User: How does a small helical binder grip a surface where greasy side chains lie among charged and hydrogen-bonding ones? The site is a patch of helices and loops on an O-methyltransferase from Bacteroidota, and the binder has 78 residues.

Target: MIVKESQKDAGFSTLVETGTYYGDMIYAQLDNFSRIYSIELSERLYRKAKRRFKKNESVTLLHGDSSEVLHEIVPKFKEPVLFWLDGHYSGGITAQGKLDTPIWEELTTILQSGVRHMILIDDARCFEEKRKDYPSIEELKSLILSVYPQSHIVVKDDVVRIKLIGE

Starting binder: MSEEELRRLFRRLLRILRRAAAEAEREGNPVLAIIIRFFIRYIQSREGEDLEVRIRAMQRFLRAYERERRRRRRERRR

Structure prediction before any mutation:
């Protein structure tokens, strides 16, 4: 699995996920990270996941909009974090599945942190140019490289994989 | 809101974004300035998309920008 492989390669101790849903990612990663933060917009899903992981002290469930929650928590991380971002952000500003994707706000927050995080963005197919409600892969790559020119960006297995590198 | 009013709001938001990029540069935050300029290009490249969608995206981005600007000002004063 790409999250476990990325953790092994870089040695991240913290995972931050946007889009908890039923908590299957958390469950899969419990033994791989000493700290897991997972953000869920739906109060119902958030409460279910909080109950599911009540006994897992390494897991912190956060209720709210992912861009707003990330803005609050990302500056507190002083070590590299592995971010798993949900490419399908439902419940955003745009209703009915025409999404005003929060990717710009989320990337802004992570890129400004001063820490060289790793970012995995699920559902890379959403960033095809034909899907006008999302930036393209080339636009994302251009942004990342404009800020951190030594970074690696690849798309593999329908995941955009961004390793921030530089000074 | 009329189509004309939406176009005026869109143009005003672009001016605000351009000023925000210049402000970020002046305050010693070149990373933020780069991001804002990319965002402006992205919004303009979507000329054929729904004007209301683009306006909401700009408003959302500007709210995030103002949150970050306030955070940095507090940190400098401490």
């Amino acid at each position: 699995m790409i999250v476990k492989e990325s953790q092994k390669d870089a040695g991240f101790s913290t995972l931050v996920e946007t889009g908890t849903y039923y908590g299957d990612m958390i469950y899969a990663q419990l033994d791989n990270f000493s700290r897991i933060y997972s953000i869920e917009l739906s109060e119902r899903l958030y409460r279910k996941a909080k109950r599911r992981f009540k006994k897992n002290e390494s897991v912190t469930l956060l209720h709210g909009d992912s861009s707003e929650v990330l803005h609050e928590i990302v500056p507190k991380f002083k070590e590299p974090v592995l971010f798993w971002l949900d490419g399908h952000y439902s419940g955003g500003i745009t209703a009915q599945g025409k999404l005003d994707t929060p990717i710009w706000e989320e990337l802004t927050t992570i890129l400004q942190s001063g820490v060289r995080h790793m970012i995995l963005i699920d559902d890379a197919r959403c960033f095809e140019e034909k899907r006008k409600d999302y930036p393209s892969i080339e636009e994302l790559k251009s942004l990342i490289l404009s800020v951190y020119p030594q970074s690696h960006i690849v798309v593999k297995d329908d995941v955009v994989r961004i390793k921030l590198i530089g000074e | 809101m009329s189509e004309e009013e939406l176009r005026r709001l869109f143009r005003r938001l672009l001016r605000i974004l351009r000023r925000a990029a210049a402000e970020a540069e002046r305050e010693g935050n070149p990373v933020l300035a780069i991001i804002i300029r990319f965002f402006i290009r992205y919004i303009q490249s979507r000329e054929g998309e729904d004007l209301e969608v683009r306006i909401r995206a700009m408003q959302r981005f500007l709210r995030a920008y103002e949150r970050e600007r306030r955070r940095r000002r507090r940190e400098r004063r401490r």

Advisor: It has to cover the nonpolar parts while giving any polar group it buries a partner to replace water. All the structures and binding outcomes here are computed, not measured. Each step edits the working design, meaning the best binder so far, and is judged against it.

User: The first step is Ser45Thr/Arg60Glu/Ala64Ile. Binder Ser45 grazes target Glu139, and Ala64 rests on target Glu105. Arg60 forms salt bridges with the target's Asp65 and Glu105 and a hydrogen bond with its Ser67. What happens?

Advisor: This is a much poorer predicted binder, with no reliable placement on the target. Putting a negative charge beside two carboxylates is a likely cause, though three edits share the result.

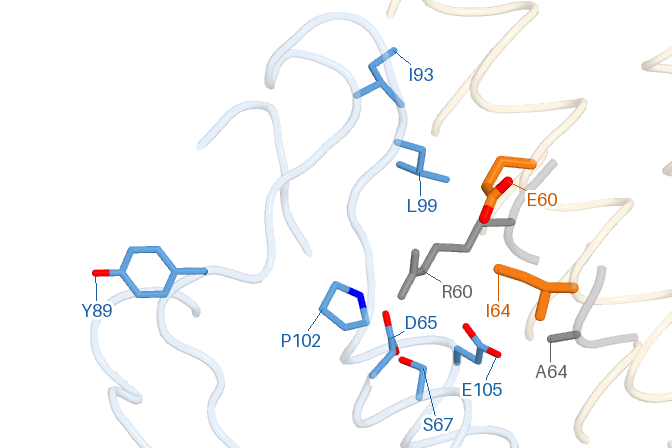
Arg60Glu and Ala64Ile near target Asp65, Ser67 and Glu105, with old side chains gray, new ones orange and target residues blue. Throughout, dashed lines are the polar contacts of just the one model drawn; a bond that most other predictions lack is treated as absent in the text.

User: What about Val31Ile/Phe38Leu/Phe39Tyr/Arg71Glu? On the target, Val31 touches Gln112 and Val147, Phe38 lies against Ser142, Leu143 and Ser146, Phe39 meets Trp104, and Arg71 brushes Pro75.

Advisor: It is predicted to bind worse, and its position is too uncertain to read contacts from. Leucine may cover less surface than the ring at 38, but no edit is isolated.

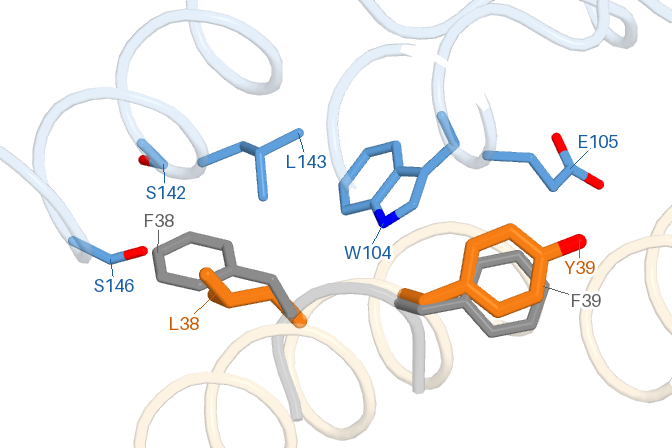
Phe38Leu and Phe39Tyr beside target Trp104, Ser142, Leu143 and Ser146.

User: Phe38Leu returns in Phe38Leu/Arg46Val/Glu49Asp/Arg67Tyr. Arg46 hydrogen-bonds to the target backbone at Lys132 and Tyr134 and pairs with Glu139. Glu49 leans on target Lys132, and Arg67 on target His71.

Advisor: The set is computed to be strongly unfavorable, and no clear complex emerges. Valine has neither arginine's charge nor its hydrogen-bond donors, so losing that polar anchor plausibly contributes.

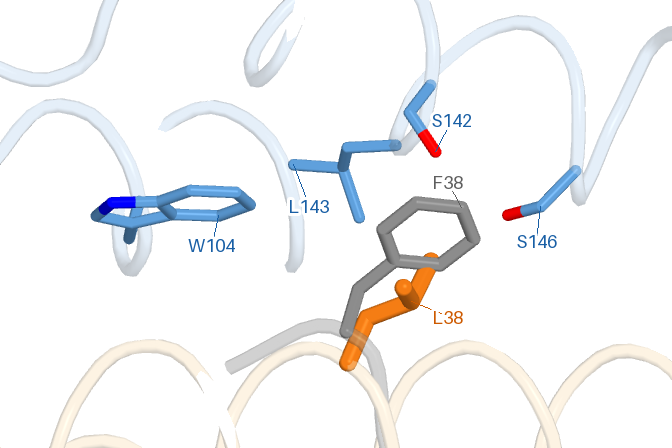
Phe38Leu among target Trp104, Ser142, Leu143 and Ser146.

User: And Leu32Thr/Phe38Tyr/Arg67Ser/Arg71Gly? Leu32 sits against target Gln112, and the other three have the contacts already described.

Advisor: These edits are expected to hurt badly, leaving the binding geometry unresolved. Tyrosine may be too long at 38, and glycine tends to loosen a helix, but both explanations are guesses.

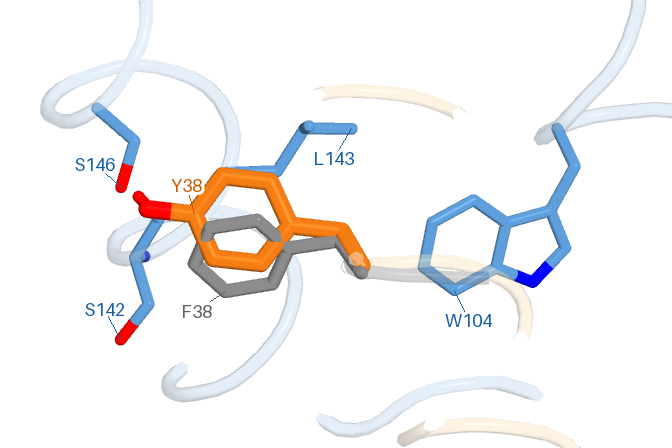
Phe38Tyr, laid onto the earlier design's pose, near target Trp104, Ser142, Leu143 and Ser146.

User: Next is Leu32His/Arg46Ile/Arg56Glu. Leu32 and Arg46 are as before, while Arg56 only skims target Thr94 and Asp100.

Advisor: The variant is predicted to bind far worse, again without a trustworthy arrangement. Like valine, isoleucine cannot replace the polar bonds of Arg46, and Glu56 could add repulsion near Asp100. The working design is still the starting one.

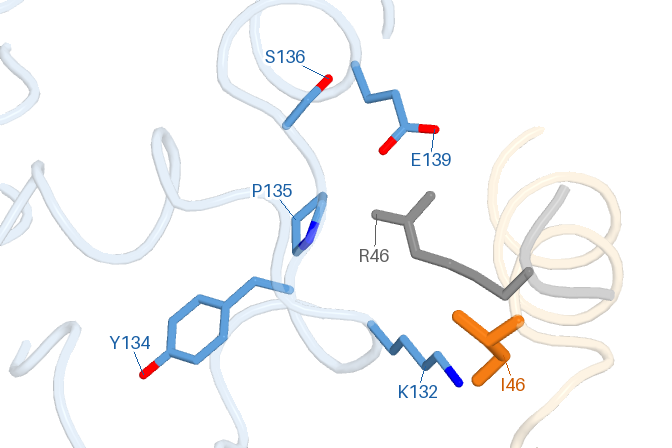
Arg46Ile beside target Lys132, Tyr134 and Glu139.

User: How does Phe39Tyr/Arg67Phe/Glu68Val/Arg78Gln fare? Phe39 contacts target Trp104, Arg67 target His71, and the binder's Glu68 target Gln112. Arg78 has no lasting contact.

Advisor: Predicted binding is about the same, so the edits are not kept. Tyr39 still meets Trp104, Phe67 touches the target's Glu68 and His71, and Val68 touches His71 too. These positions seem to have some latitude, which makes Phe39Tyr a less likely culprit in the second step.

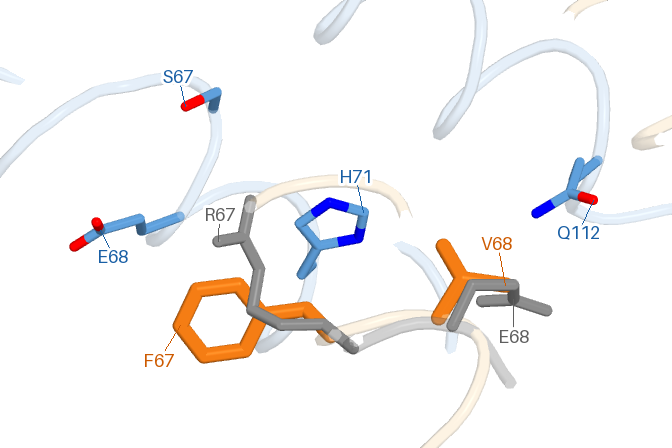
Arg67Phe and Glu68Val near target Glu68, His71 and Gln112.

User: What does Ala64His do alone? The alanine's only partner is target Glu105.

Advisor: It gives a better predicted binder and joins the working design. His64 keeps the Glu105 contact, reaches target Thr108 and hydrogen-bonds to target Thr109. The ring probably fills space that a methyl group leaves empty, while its nitrogen suits the polar surroundings.

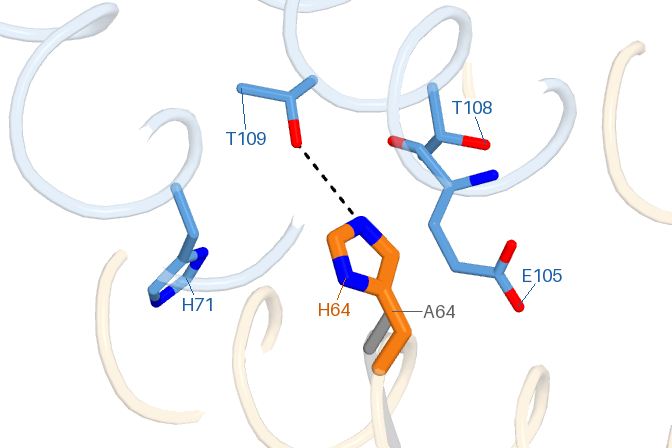
Ala64His with target His71, Glu105, Thr108 and Thr109.

User: Then comes Phe38His/Tyr42Phe/Arg67Trp. Phe38 now touches target Trp104 as well as Ser142, Leu143 and Ser146. Tyr42 nestles among target Leu99, Trp104, Tyr134 and Pro135 and hydrogen-bonds to the Asp133 backbone. Arg67 lies on target His71.

Advisor: The trio is computed to be strongly favorable, and all three are carried forward. His38 stays against Trp104 and Leu143 while hydrogen-bonding to Ser142, Ser146 and the Ser142 backbone. Phe42 keeps the packing without the hydrogen bond, and Trp67 spans the target's Glu68 and His71. A compact polar ring looks well matched to serines flanked by nonpolar groups, although the credit cannot be divided.

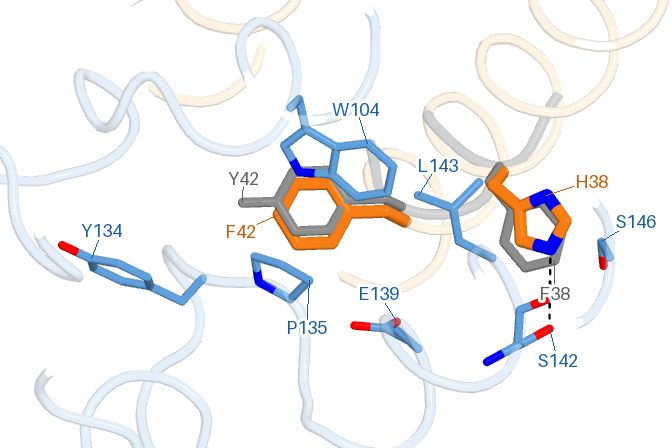
Tyr42Phe and Phe38His among target Trp104, Tyr134, Pro135, Ser142, Leu143 and Ser146.

User: What of Ile34Leu/Arg46Asn/His64Met? Ile34 touches target Ser146, and Arg46 holds target Lys132, Tyr134 and Glu139. In this model His64 lies against target His71, Glu105 and Thr108.

Advisor: Together they are expected to hurt. Leu34 adds target Val147, but Asn46 retains only Lys132, and Met64 loses His71. Elsewhere, binder Arg56 gains a salt bridge to target Asp100, while His38 loses its bonds to Ser142. Asparagine, short and neutral, cannot pair with Glu139 as arginine does, which may explain part of the decline.

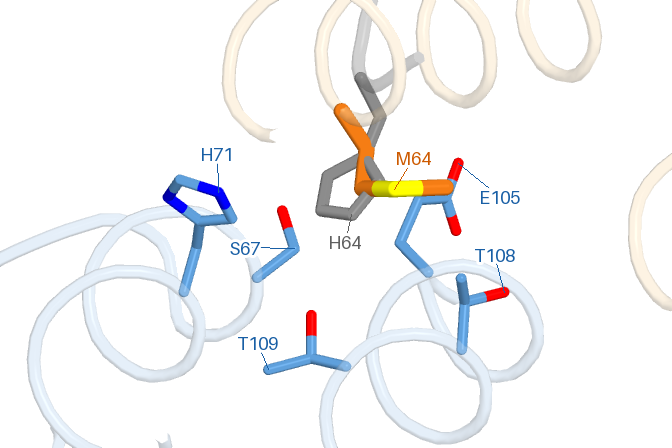
His64Met near target His71, Glu105, Thr108 and Thr109.

User: How about Ile35Tyr by itself? Ile35 fits against target Thr108, Leu111 and Leu143.

Advisor: The result is a far poorer predicted binder. Tyr35 lies against the target's Trp104, Glu105 and Thr108, abandoning both leucines, and binder His38 loses Trp104 and its bond to Ser146. The ring appears too large for this hydrophobic niche and seems to disturb its neighbors.

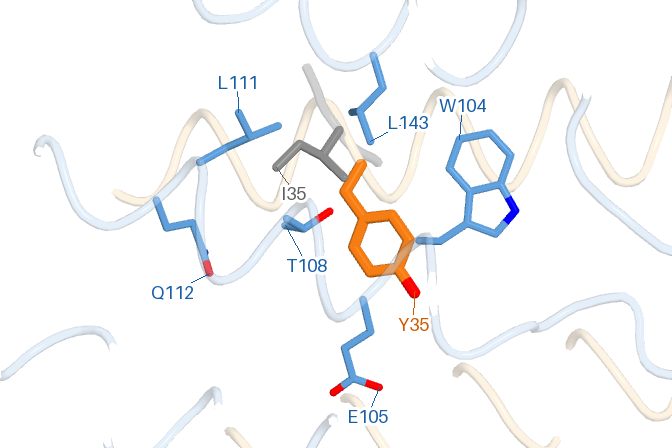
Ile35Tyr among target Trp104, Glu105, Thr108, Leu111 and Leu143.

User: And Phe39Val, where the phenylalanine rests on target Trp104?

Advisor: That edit is computed to be unfavorable. Val39 still touches Trp104, so the identity of the partner explains little. A small branched side chain presumably covers less of the indole than phenylalanine or tyrosine does.

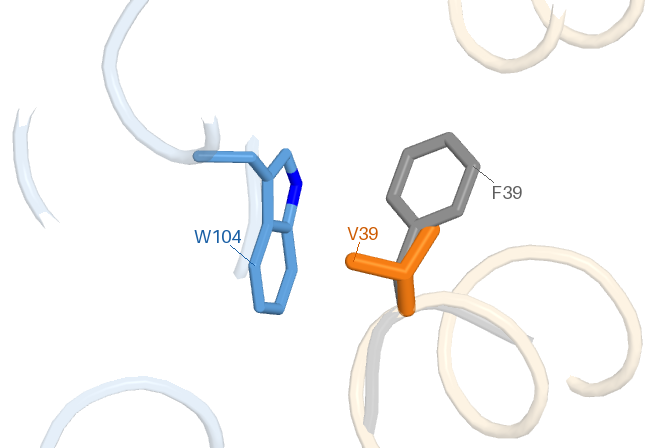
Phe39Val beside target Trp104.

User: What happens with Ile34His? The isoleucine contacts target Ser146.

Advisor: It is predicted to bind much worse. His34 only grazes target Leu143, Ser146 and Val147. Binder His38 loses its Ser146 bond, and binder Arg56 ends up near the like-charged target Lys98. Histidine probably packs poorly here, so a nearby serine is not enough reason to use it.

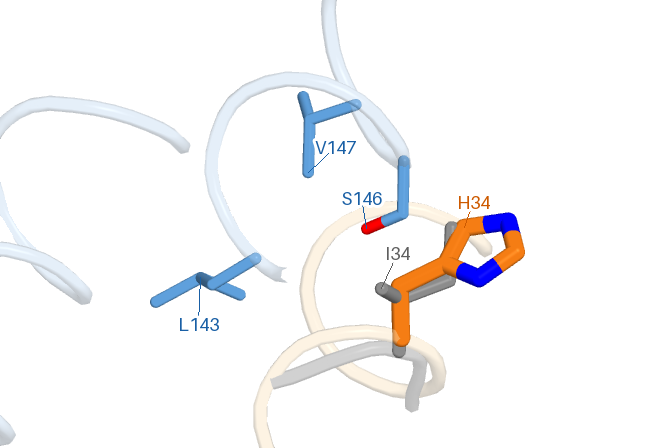
Ile34His near target Leu143, Ser146 and Val147.

User: Glu49Lys reverses a charge in a binder loop, where the glutamate leans on target Lys132. Does that matter?

Advisor: The prediction is essentially unchanged, and the working design stays put. Lys49 makes only glancing contact with Lys132, while binder Arg56 gains a salt bridge to target Asp100. Glu49 had no salt bridge to lose, which may be why its charge matters little.

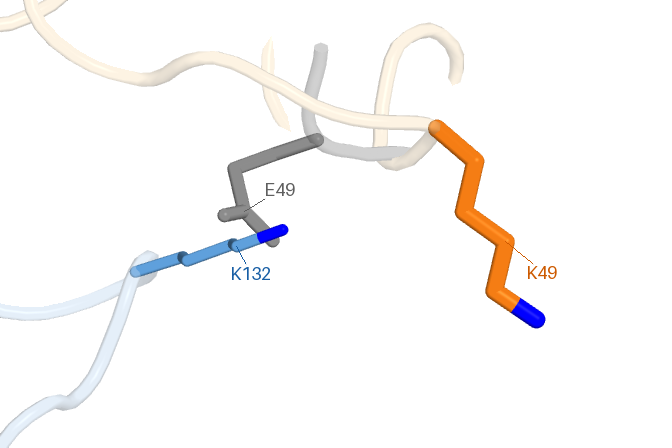
Glu49Lys beside target Lys132.

User: Consider Phe39Tyr/Phe42Tyr/Glu49Val. On the target, Phe39 meets Trp104, Phe42 meets Leu99, Trp104, Tyr134 and Pro135, and Glu49 meets Lys132.

Advisor: This is neither a better nor a poorer predicted binder, and it is set aside. The contacts largely persist, though Tyr42 loses Leu99. Either ring seems acceptable at 39 and 42, hinting that the earlier large gain owed more to His38 or Trp67 than to Phe42.

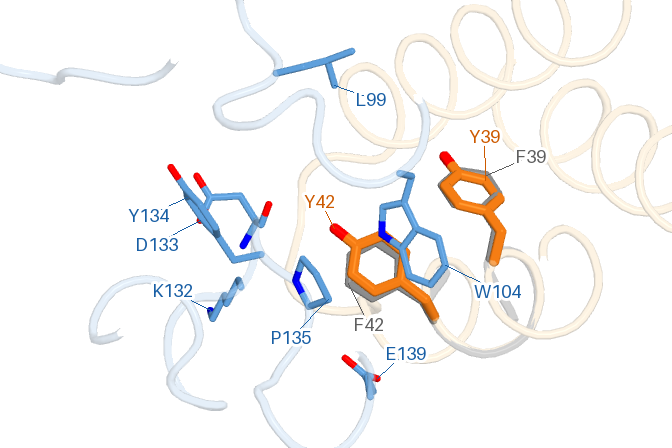
Phe42Tyr and Phe39Tyr near target Leu99, Trp104, Tyr134 and Pro135.

User: What follows from Val31Asp/Ile34His/Ile35Tyr/Arg72Asn? Val31 touches target Leu111, Gln112 and Val147, and Arg72 brushes Gln112. Ile34 is on target Ser146, and Ile35 on target Thr108, Leu111 and Leu143.

Advisor: The combination is expected to hurt severely, and the binder finds no dependable seat. His34 and Tyr35 were each strongly unfavorable alone, and aspartate at 31 would bring a charge onto nonpolar surface.

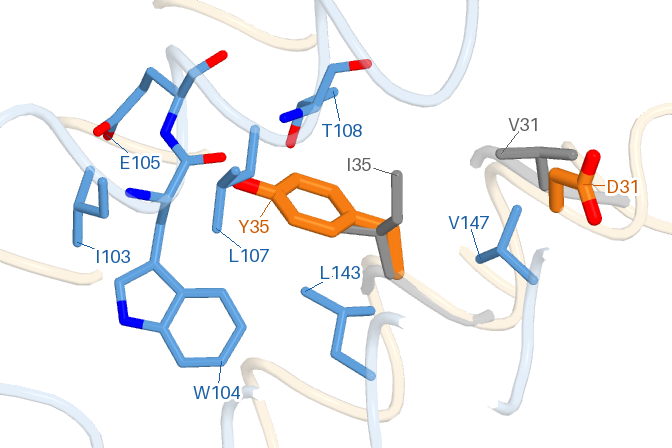
Ile35Tyr and Val31Asp, laid onto the earlier design's pose, near target Trp104, Thr108, Leu143 and Val147.

User: And Glu47Ala/Tyr65Arg/Glu68Val/Arg72Trp? Glu47 and Tyr65 have no stable target contact. The binder's Glu68 now touches and hydrogen-bonds to target His71, and Arg72 skims target Gln112.

Advisor: This variant is predicted to bind better and becomes the working design. Val68 settles against target Thr108 and Gln112, while Trp72 only skims Gln112, and Ala47 and Arg65 remain clear of the target. Binder His64 gains target Ser67, though binder Val31 and Leu32 lose Gln112. Valine's packing may help, but it also appeared in an earlier neutral set, so the contacts leave the gain partly unexplained.

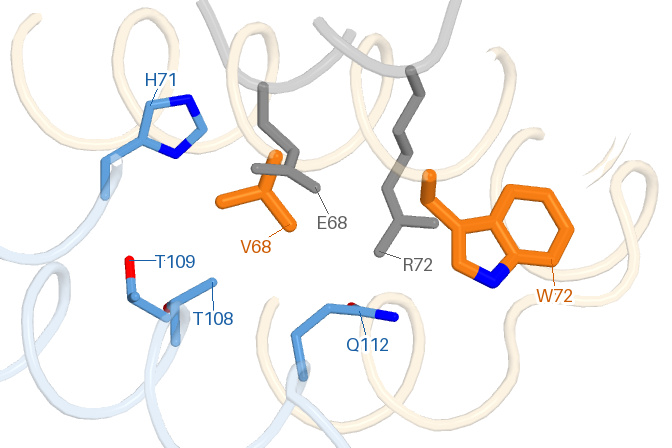
Glu68Val and Arg72Trp near target His71, Thr108, Thr109 and Gln112.

User: What about Phe39Ile/Arg60Glu/Arg71Phe? Phe39 is on target Trp104. Arg60 now bridges target Asp100 and Glu105 and hydrogen-bonds to the Thr101 backbone. Arg71 pairs with target Glu72 and touches Pro75.

Advisor: These edits are computed to be highly unfavorable, with no well-defined complex. Both sets containing Arg60Glu fare very poorly, consistent with repulsion from the acidic patch. Losing the ring at 39 and the charge at 71 may add to it.

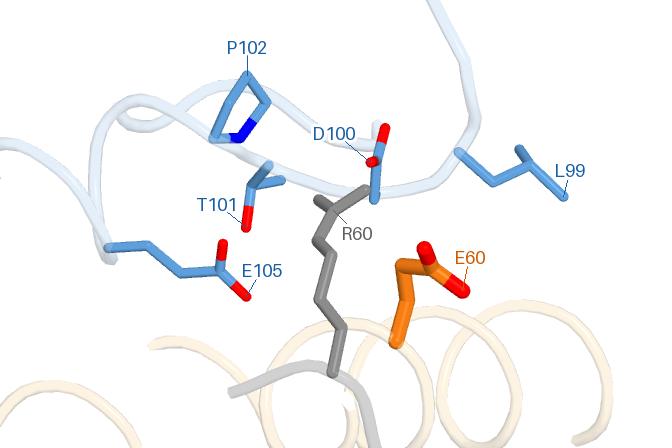
Arg60Glu near target Asp100, Thr101 and Glu105.

User: How does Ile34Ala/His38Asn/Val53Ala/Arg71Ala do? Ile34 touches target Ser146 and Val147, and His38 bonds to target Ser142 and Ser146 while contacting Trp104 and Leu143. Val53 meets target Leu99, and Arg71 target Glu72 and Pro75.

Advisor: It is a much poorer predicted binder. Asn38 still bonds to both serines and touches Leu143, but loses Trp104. Ala34 hardly reaches its partners, Ala53 and Ala71 lose theirs, and binder Phe61 releases target Trp104 and Glu105. The serine bonds alone apparently cannot offset so much lost packing.

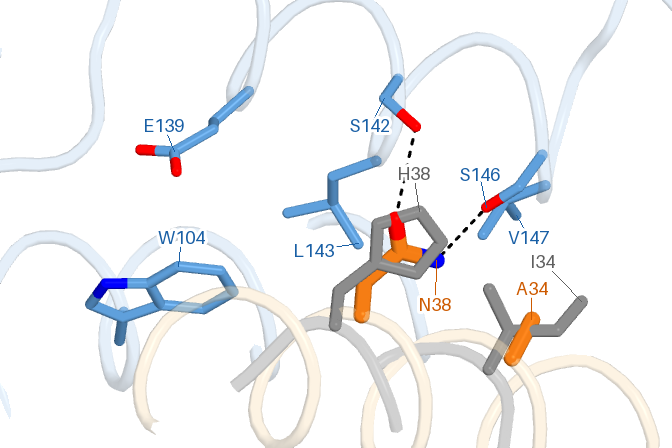
His38Asn and Ile34Ala near target Trp104, Ser142, Leu143, Ser146 and Val147.

User: Which design comes out best overall?

Advisor: The one carrying Phe38His/Tyr42Phe/Glu47Ala/Ala64His/Tyr65Arg/Arg67Trp/Glu68Val/Arg72Trp. It is predicted to bind far better than the start, with a confidently modelled interface.

Its sequence: MSEEELRRLFRRLLRILRRAAAEAEREGNPVLAIIIRHFIRFIQSRAGEDLEVRIRAMQRFLRHREWVRRRWRRERRR

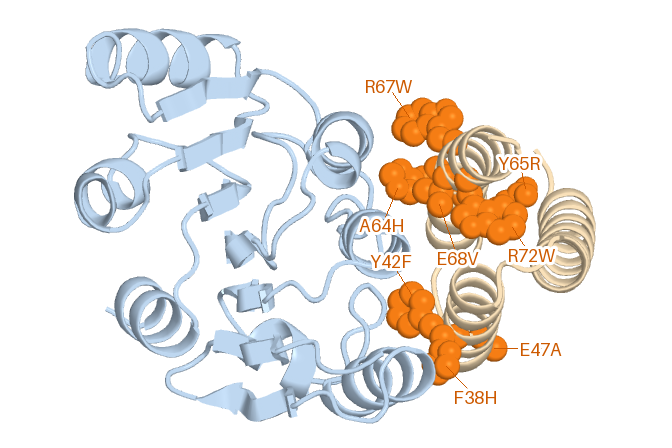
The whole final complex, with the target pale blue, the binder pale orange and side chains that differ from the start as orange spheres.

User: So what does this target want from a binder?

Advisor: The predictions favor a nonpolar core with well-placed polar partners. Binder positions 31, 34 and 35 suit aliphatic side chains against the target's Leu111, Leu143 and Val147. Aromatic rings at 39, 42 and 61 gather around target Trp104, with phenylalanine or tyrosine serving at 39 and 42.

Histidine is favored at 64, by the target's threonines, and at 38, by its serines, with the clearest evidence at 64. Arg46 and Arg60 supply positive charge to target Glu139, Asp100 and Glu105, though they were only edited alongside other positions. Trp67 and Val68 belong to favorable sets, and position 49 is tolerant.

The predictions argue against tyrosine at 35, histidine at 34 and valine at 39, each tested alone. More tentatively, they disfavor an acid at 60, a short neutral residue at 46 and trimming several packing side chains at once.